Interviewer: A phenylalanine on a helix, with a leucine, a lysine and an arginine along the following turns, marks this site on an antibiotic biosynthesis monooxygenase family protein from Clostridium.

The target sequence is: MFVVIVKNKVKVEGKEEYIDVSRKFASDMTKVDGCIDAKVLVSNQEEDVVLNYELWESEEVFKKYDGSVFLKYKPELREYFIGNITETFEV

The starting nanobody, numbered sequentially along its chain, is: QVQLVETGGGLVQPGGSLRLSCTASGFTFNPFLMTWYRQAPGKQRELVAVIMTFNGGKNYTDSVRGRFTISRDNTKNMVYLQMNSLKPEDTAVYYCNVDDPSSWGQGTQVTVSS

Structure prediction before any mutation:
Amino acid sequence: MFVVIVKNKVKVEGKEEYIDVSRKFASDMTKVDGCIDAKVLVSNQEEDVVLNYELWESEEVFKKYDGSVFLKYKPELREYFIGNITETFEV
Amino acid sequence: QVQLVETGGGLVQPGGSLRLSCTASGFTFNPFLMTWYRQAPGKQRELVAVIMTFNGGKNYTDSVRGRFTISRDNTKNMVYLQMNSLKPEDTAVYYCNVDDPSSWGQGTQVTVSS
């Protein structure tokens, strides 16, 4: 199994809206072929951090993902987004 | 810090083709997503196409699907939009973005007119 973790920095004044849209994004990601799970993790330690967690069947399956869910949600996510760091893991 | 330069726009007849290019400079990161947006007169800027940098996955809005192709150079942070079968409703200023919400270029005008 293959994990993608995106650590998002967000504008604190828009964090609740960012979280709400991110949860819709994660819900739709669970419908993507080969995406086993997706969750939004809200940091207890960093006020401006929201993590996006994705679990994929394999890296090969992730490499076939066409970004369809980004088309729907990226414009809204962008409003409060500052930047991110992405890390990937094998399970 | 990131500077975006869109080129390749112009005046074209319906059914014609154009290829847009985006050159990004001044970046110090590897963006996750590269995108094209467009803004028609009197309308809001809308997302047109996405390409994911880690896997090359690409997708399009329904209005351009099958006519437009987003691609990137073998080098990072360069993105293209091949536009075929252009229609008058494709008339807009086209903007690229490299996952940096604070940076927009001046865009490149595409005009589709008979």

How do they meet?

Designer: All the structures and outcomes here are computed by a model, and none is measured. That phenylalanine is target F70, and binder F32 and L33 in CDR1 and M52 in CDR2 gather around it. CDR2 also follows the target from F62 to L71, while CDR3 meets target K74, R78 and F81.

Interviewer: The first candidate is D99→K in CDR3. What does that do?

Designer: Binder D99 forms a salt bridge with target K74 and rests against target F81. With lysine there, predicted affinity falls sharply, and the starting design stays. The variant cannot be placed reliably, but the likely cause is repulsion between positive charges where there was attraction.

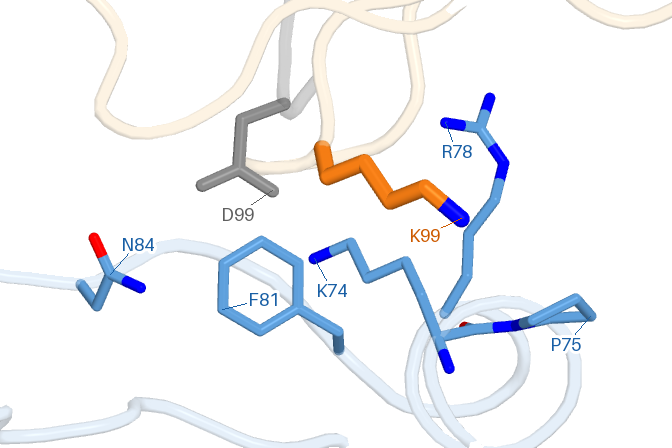
D99→K is laid onto the earlier design's pose, with the old side chain gray, the new one orange, and target K74, R78 and F81 among the blue residues. The close-ups each come from a single predicted structure, whose polar contacts are dashed; a bond that most other predictions lack is treated as absent in the text.

Interviewer: What about F54→Y in CDR2 with S103→R in CDR3?

Designer: Binder F54 lies against target F62, and binder S103 only grazes target R78. The candidate ranks lower and is dropped. Its pose is uncertain, so a poorly accommodated hydroxyl and an added positive charge near target R78 both remain possible reasons.

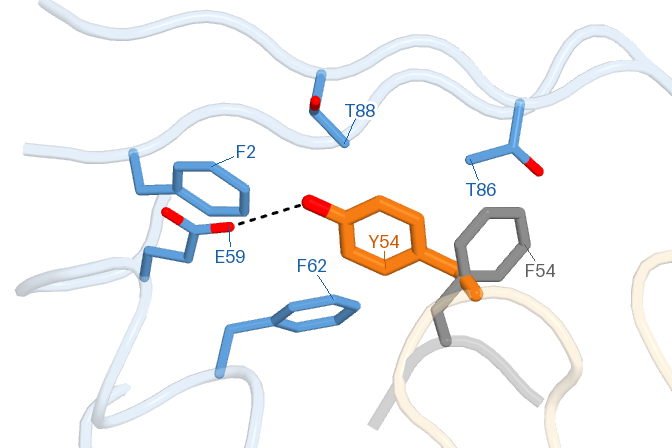
F54→Y is shown with target F62, T86 and T88.

Interviewer: And F32→T with L33→V in CDR1?

Designer: Both original residues touch target F70, with binder F32 also reaching target T86 and binder L33 reaching target K74. The pair is far inferior by the score. No dependable pose emerges. Shortening both side chains may leave target F70 poorly covered, though neither substitution can be singled out.

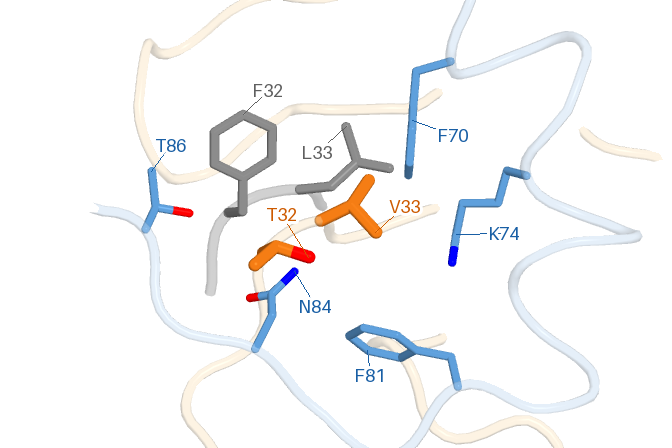
F32→T and L33→V appear beside target F70, K74 and T86.

Interviewer: How does D100→E fare?

Designer: Binder D100 in CDR3 has a backbone hydrogen bond with target R78. Glutamate is expected to hurt, so the starting design stands. The charge is unchanged, and without a trustworthy pose the contacts do not explain the loss.

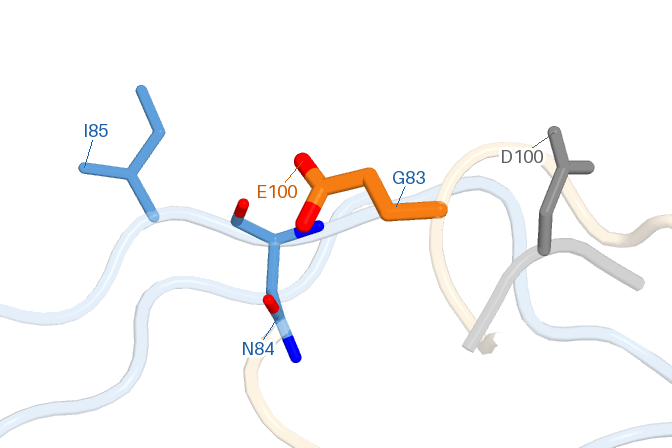
D100→E is laid onto the earlier design's pose near target G83, N84 and I85.

Interviewer: What happens next door, with P101→S?

Designer: Binder P101 sits against target R78 and F81 and has a backbone hydrogen bond with that arginine. Predicted affinity rises, making this the best design so far. The serine only brushes target R78 and I82, and binder D100 loses its bond to the arginine, but binder D99 now touches and hydrogen-bonds to target N84. Proline restricts the backbone, so removing it plausibly lets CDR3 settle toward the target's strand.

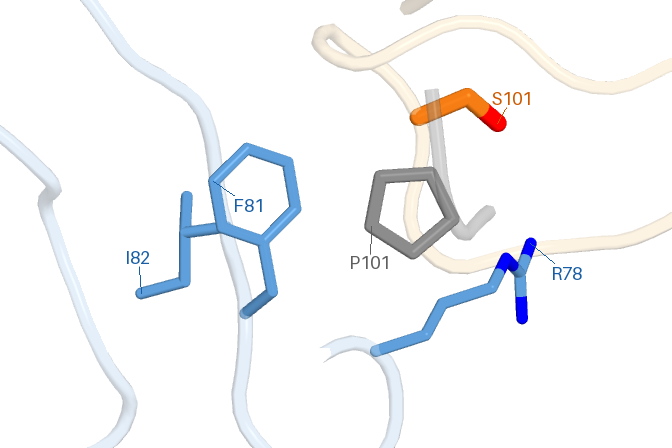
P101→S is shown with target R78, F81 and I82.

Interviewer: On that background, what of M52→L with D99→E?

Designer: Binder M52 contacts target Y65, G67 and F70, while binder D99 engages target K74, F81 and N84. This candidate ranks lower and is set aside. Leucine keeps the methionine's partners, but glutamate loses the salt bridge and the hydrogen bond. That makes binder position 99 the likelier culprit, without proving it.

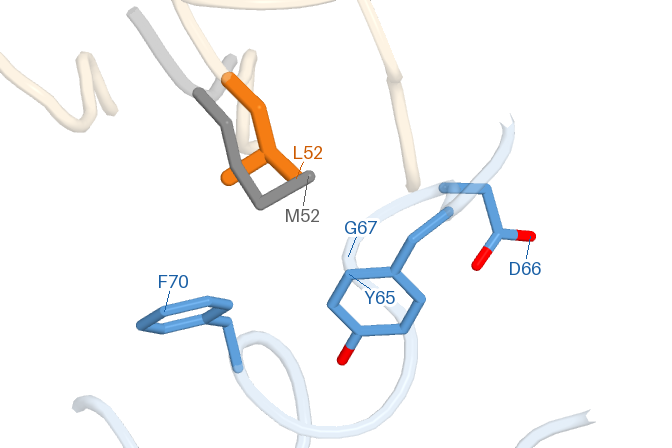
M52→L appears with target Y65, D66, G67 and F70.

Interviewer: What does N97→S do?

Designer: Binder N97 in CDR3 hydrogen-bonds to target R78 and presses against it. Serine is superior by the score and joins P101→S in the best design so far. It keeps the hydrogen bond with less bulk, which may give the long arginine side chain more room.

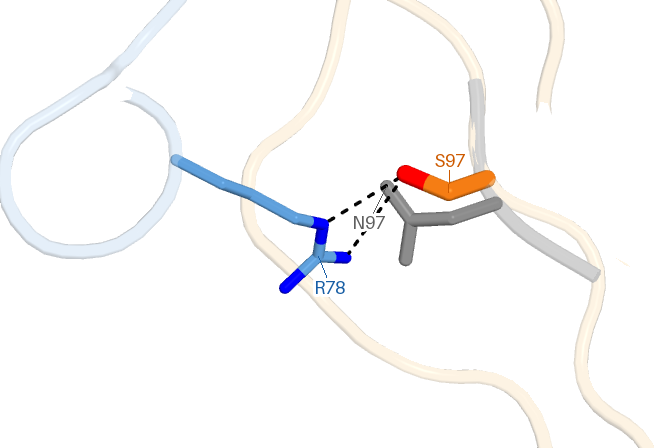
N97→S is shown beside target R78.

Interviewer: Suppose G57→Q is combined with D99→E?

Designer: Binder G57 in CDR2 hardly reaches target Y65 and D66. Binder D99 keeps its partners and now also has a backbone-to-backbone hydrogen bond with target N84. Predicted affinity decreases greatly, so neither substitution is kept. Glutamine lies against target Y65 and D66, but binder N59 loses its hydrogen bond to that aspartate. Glutamate retains the salt bridge while giving up the backbone pairing and target F81. Either loop could be the source of the loss.

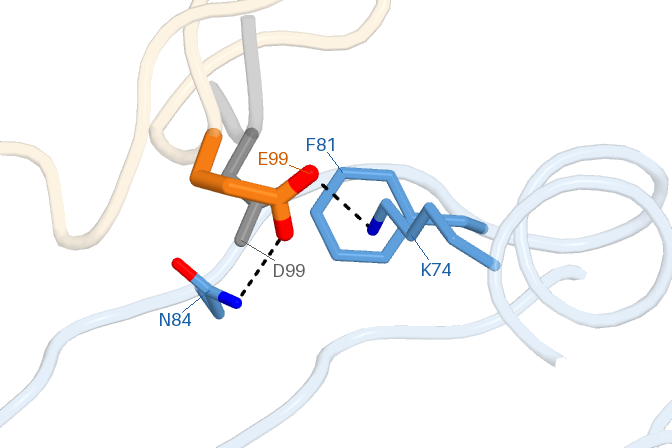
D99→E appears with target K74, F81 and N84.

Interviewer: And M52→L alone?

Designer: Binder M52 now touches target Y65, D66, G67 and F70. The candidate ranks about the same, and methionine stays. Leucine keeps only target Y65 and G67, while binder S102 gains a backbone pairing with target I82. The position seems to accept either hydrophobic side chain, which adds to the suspicion that glutamate caused the loss when paired with this leucine.

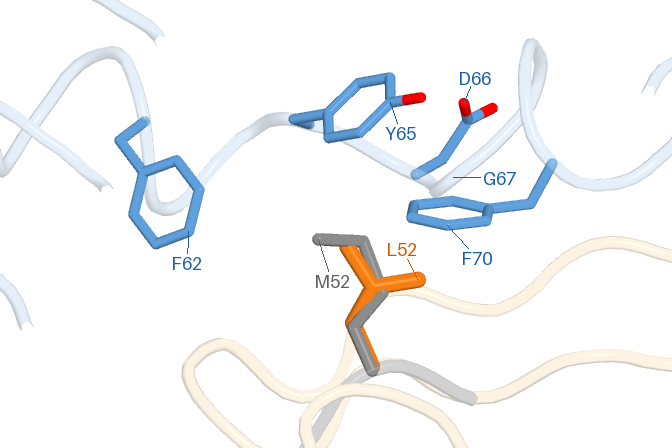
M52→L is shown with target F62, Y65, D66, G67 and F70.

Interviewer: What comes of D99→E with D100→S?

Designer: Binder D99 holds target K74, F81 and N84, and binder D100 skims target I82, G83 and N84. The pair is expected to hurt and is not carried forward. Glutamate keeps the salt bridge and a hydrogen bond to target N84 but leaves target F81, and the backbone pairing with that asparagine passes to binder S100. In this setting, the longer acid may fit only by shifting the loop.

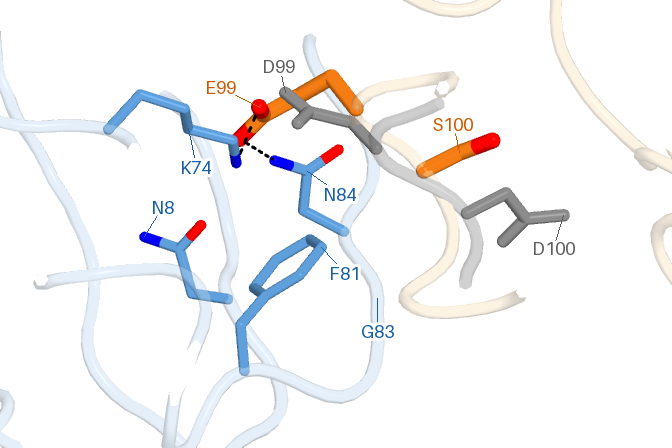
D99→E and D100→S appear with target K74, F81, G83 and N84.

Interviewer: Back in CDR1, how about F32→Y with L33→A?

Designer: Binder F32 touches target F70 and T86, and binder L33 touches target F70 and K74. Predicted affinity increases greatly, and this becomes the best design so far. The tyrosine reaches target V6, F25, E54 and F70, hydrogen-bonds to that glutamate, and has backbone hydrogen bonds with target N84 and T86. Alanine still touches target F70, joined by binder T35 and V50, and binder N30 pairs its backbone with that of target T86.

The ring appears to enter a mostly hydrophobic pocket that offers its hydroxyl a partner. The smaller neighbour may let it get there, though this candidate cannot divide the credit.

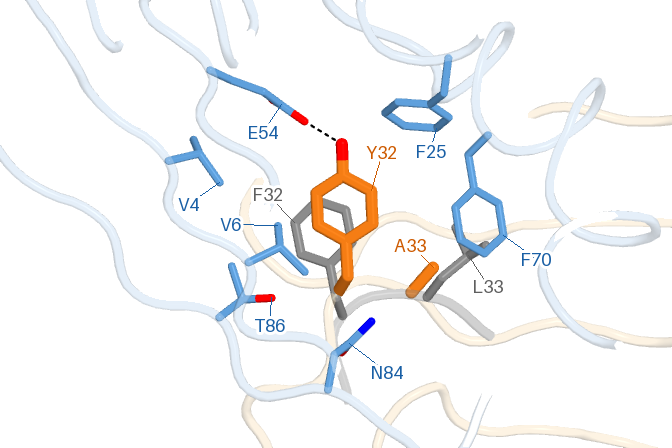
F32→Y and L33→A are shown with target V6, F25, E54, F70, N84 and T86.

Interviewer: What if A33→L and S101→P restore those starting residues?

Designer: Binder A33 rests on target F70, and binder S101 lightly touches target F81, I82 and G83. The candidate ranks far lower, so alanine and serine remain. Leucine regains target K74, and proline just grazes target I82. However, binder Y32 loses its hydrogen bond to target E54, binder N30 loses its backbone pairing, and binder T35 leaves target F70. Leucine may prop CDR1 away from the surface, and proline may contribute by stiffening CDR3.

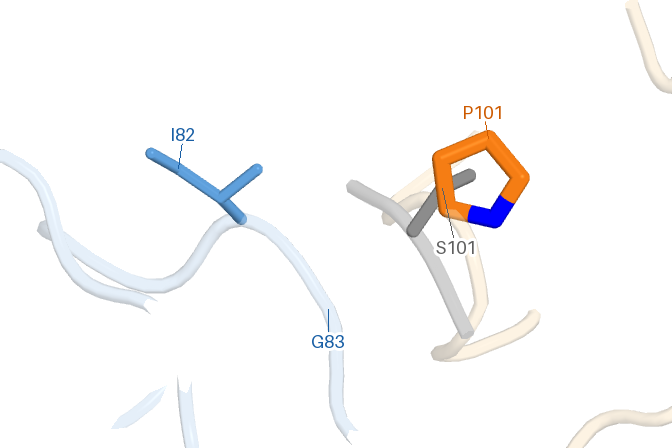
S101→P appears beside target I82 and G83.

Interviewer: How does D99→E with D100→S fare on the current design?

Designer: Here binder D99 touches target F70 as well as K74, F81 and N84, while binder D100 still skims the target strand. This time the pair is superior by the score and enters the best design so far. Glutamate keeps the salt bridge, target F70 and F81, and the hydrogen bonding to target N84, backbone pairing included. It also lies along target K74. Serine makes only light contact.

The same pair ranked lower before CDR1 changed, so the altered fit probably gives the longer acid room. Removing the charge at binder position 100 could matter too.

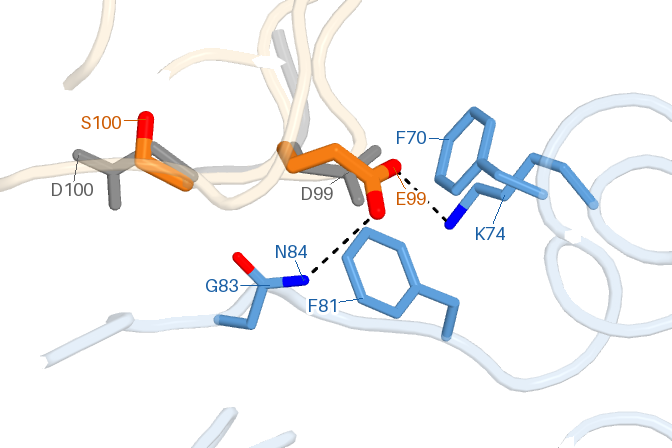
D99→E and D100→S are shown with target F70, K74, F81 and N84.

Interviewer: What does V50→D do in CDR2?

Designer: Binder V50 sits against target F70 and L71. Predicted affinity falls steeply, and valine stays. There is no reliable pose, but burying a carboxylate against hydrophobic side chains would strip away its water with little in return.

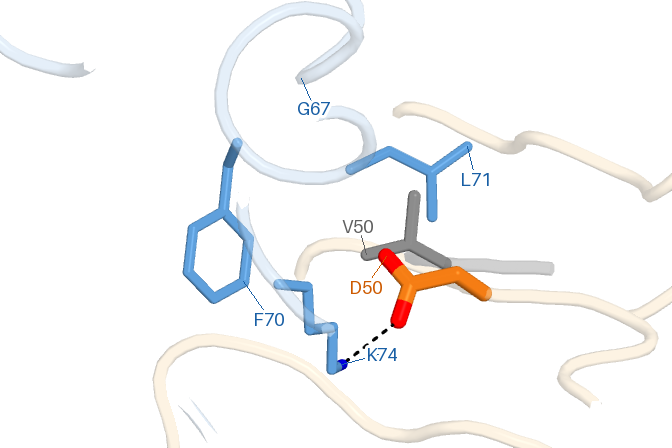
V50→D appears with target G67, F70, L71 and K74.

Interviewer: And V50→L?

Designer: Compared with the same valine on target F70 and L71, leucine leaves predicted affinity essentially unchanged and is not adopted. It keeps those partners and adds target G67, while binder Y32 fits less closely against target E54. Hydrophobic character seems to matter more here than exact size.

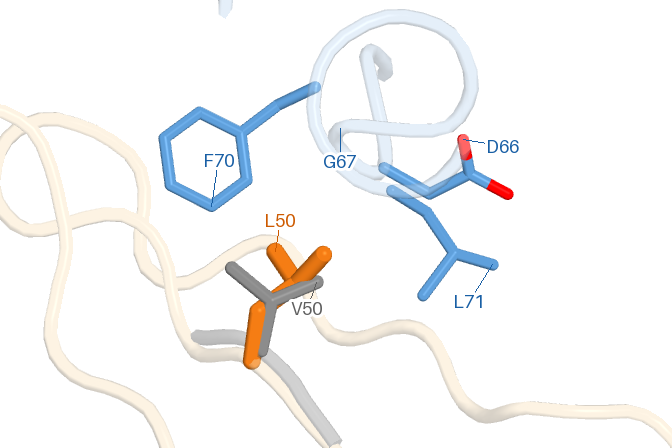
V50→L is shown with target D66, G67, F70 and L71.

Interviewer: What about Y32→F?

Designer: Binder Y32 lies among target V6, F25, E54 and F70 and hydrogen-bonds to the glutamate. Phenylalanine is far inferior by the score, so tyrosine is retained. The ring leaves those partners for target F62, binder N30 loses its backbone pairing, and binder F54 loses target T86 and T88. Only the hydroxyl is removed, which isolates its importance in this background. Its bond to target E54 probably holds the ring in the pocket and helps position the neighbouring loops.

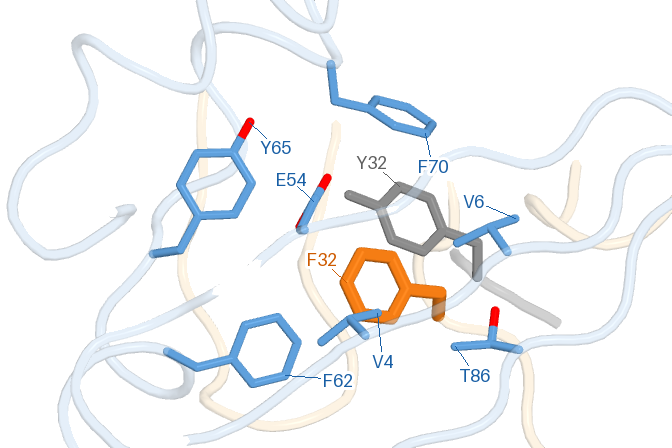
Y32→F appears with target V6, E54, F62, F70 and T86.

Interviewer: What does N55→S do in CDR2?

Designer: Binder N55 hydrogen-bonds to the backbone of target F62 and Y65 and touches target F62 and K63. The candidate ranks about level, and asparagine stays. Serine keeps all of that except the hydrogen bond to target F62, suggesting that a smaller polar residue is enough.

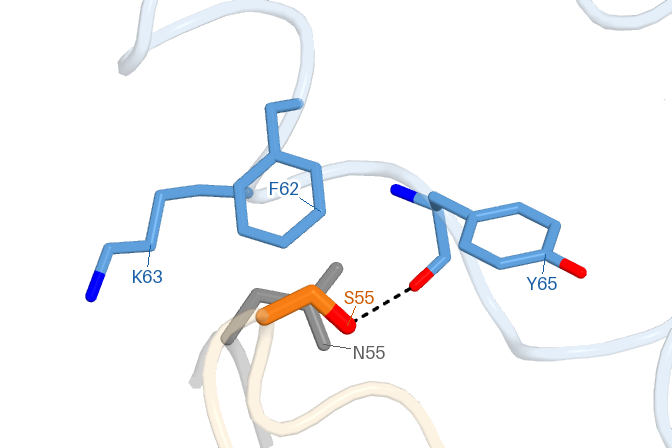
N55→S is shown with target F62, K63 and Y65.

Interviewer: Which design is best overall?

Designer: The one carrying F32→Y, L33→A, N97→S, D99→E, D100→S and P101→S. It ranks far higher than the start, and its interface is predicted with confidence.

Its sequence is: QVQLVETGGGLVQPGGSLRLSCTASGFTFNPYAMTWYRQAPGKQRELVAVIMTFNGGKNYTDSVRGRFTISRDNTKNMVYLQMNSLKPEDTAVYYCSVESSSSWGQGTQVTVSS

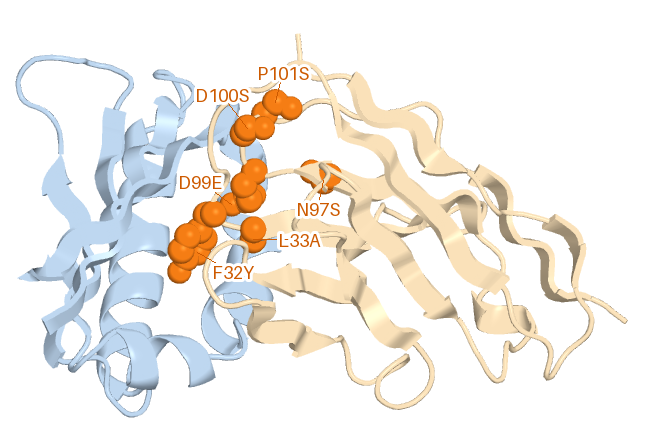
The final complex has the target in pale blue and the binder in pale orange, with side chains that differ from the start as orange spheres.

Interviewer: So what does this target want from a binder?

Designer: The predictions favor tyrosine at binder position 32, with its ring among target V6, F25 and F70 and its hydroxyl on target E54. They favor a small alanine beside it, although that is only assessed together with other substitutions. At binder position 50, valine or leucine suits target F70 and L71. Binder position 52 accepts methionine or leucine, and position 55 accepts asparagine or serine against the target backbone.

In CDR3, they favor serine at 97 for target R78, serine over proline at 101, and an acid at 99 that reaches target K74 while pairing its backbone with target N84. Glutamate there, with serine at 100, is preferred only once the CDR1 substitutions are present.

They argue against a positive charge facing target K74, an acid against target F70 and L71 at binder position 50, shrinking binder positions 32 and 33 together, and removing the tyrosine's hydroxyl.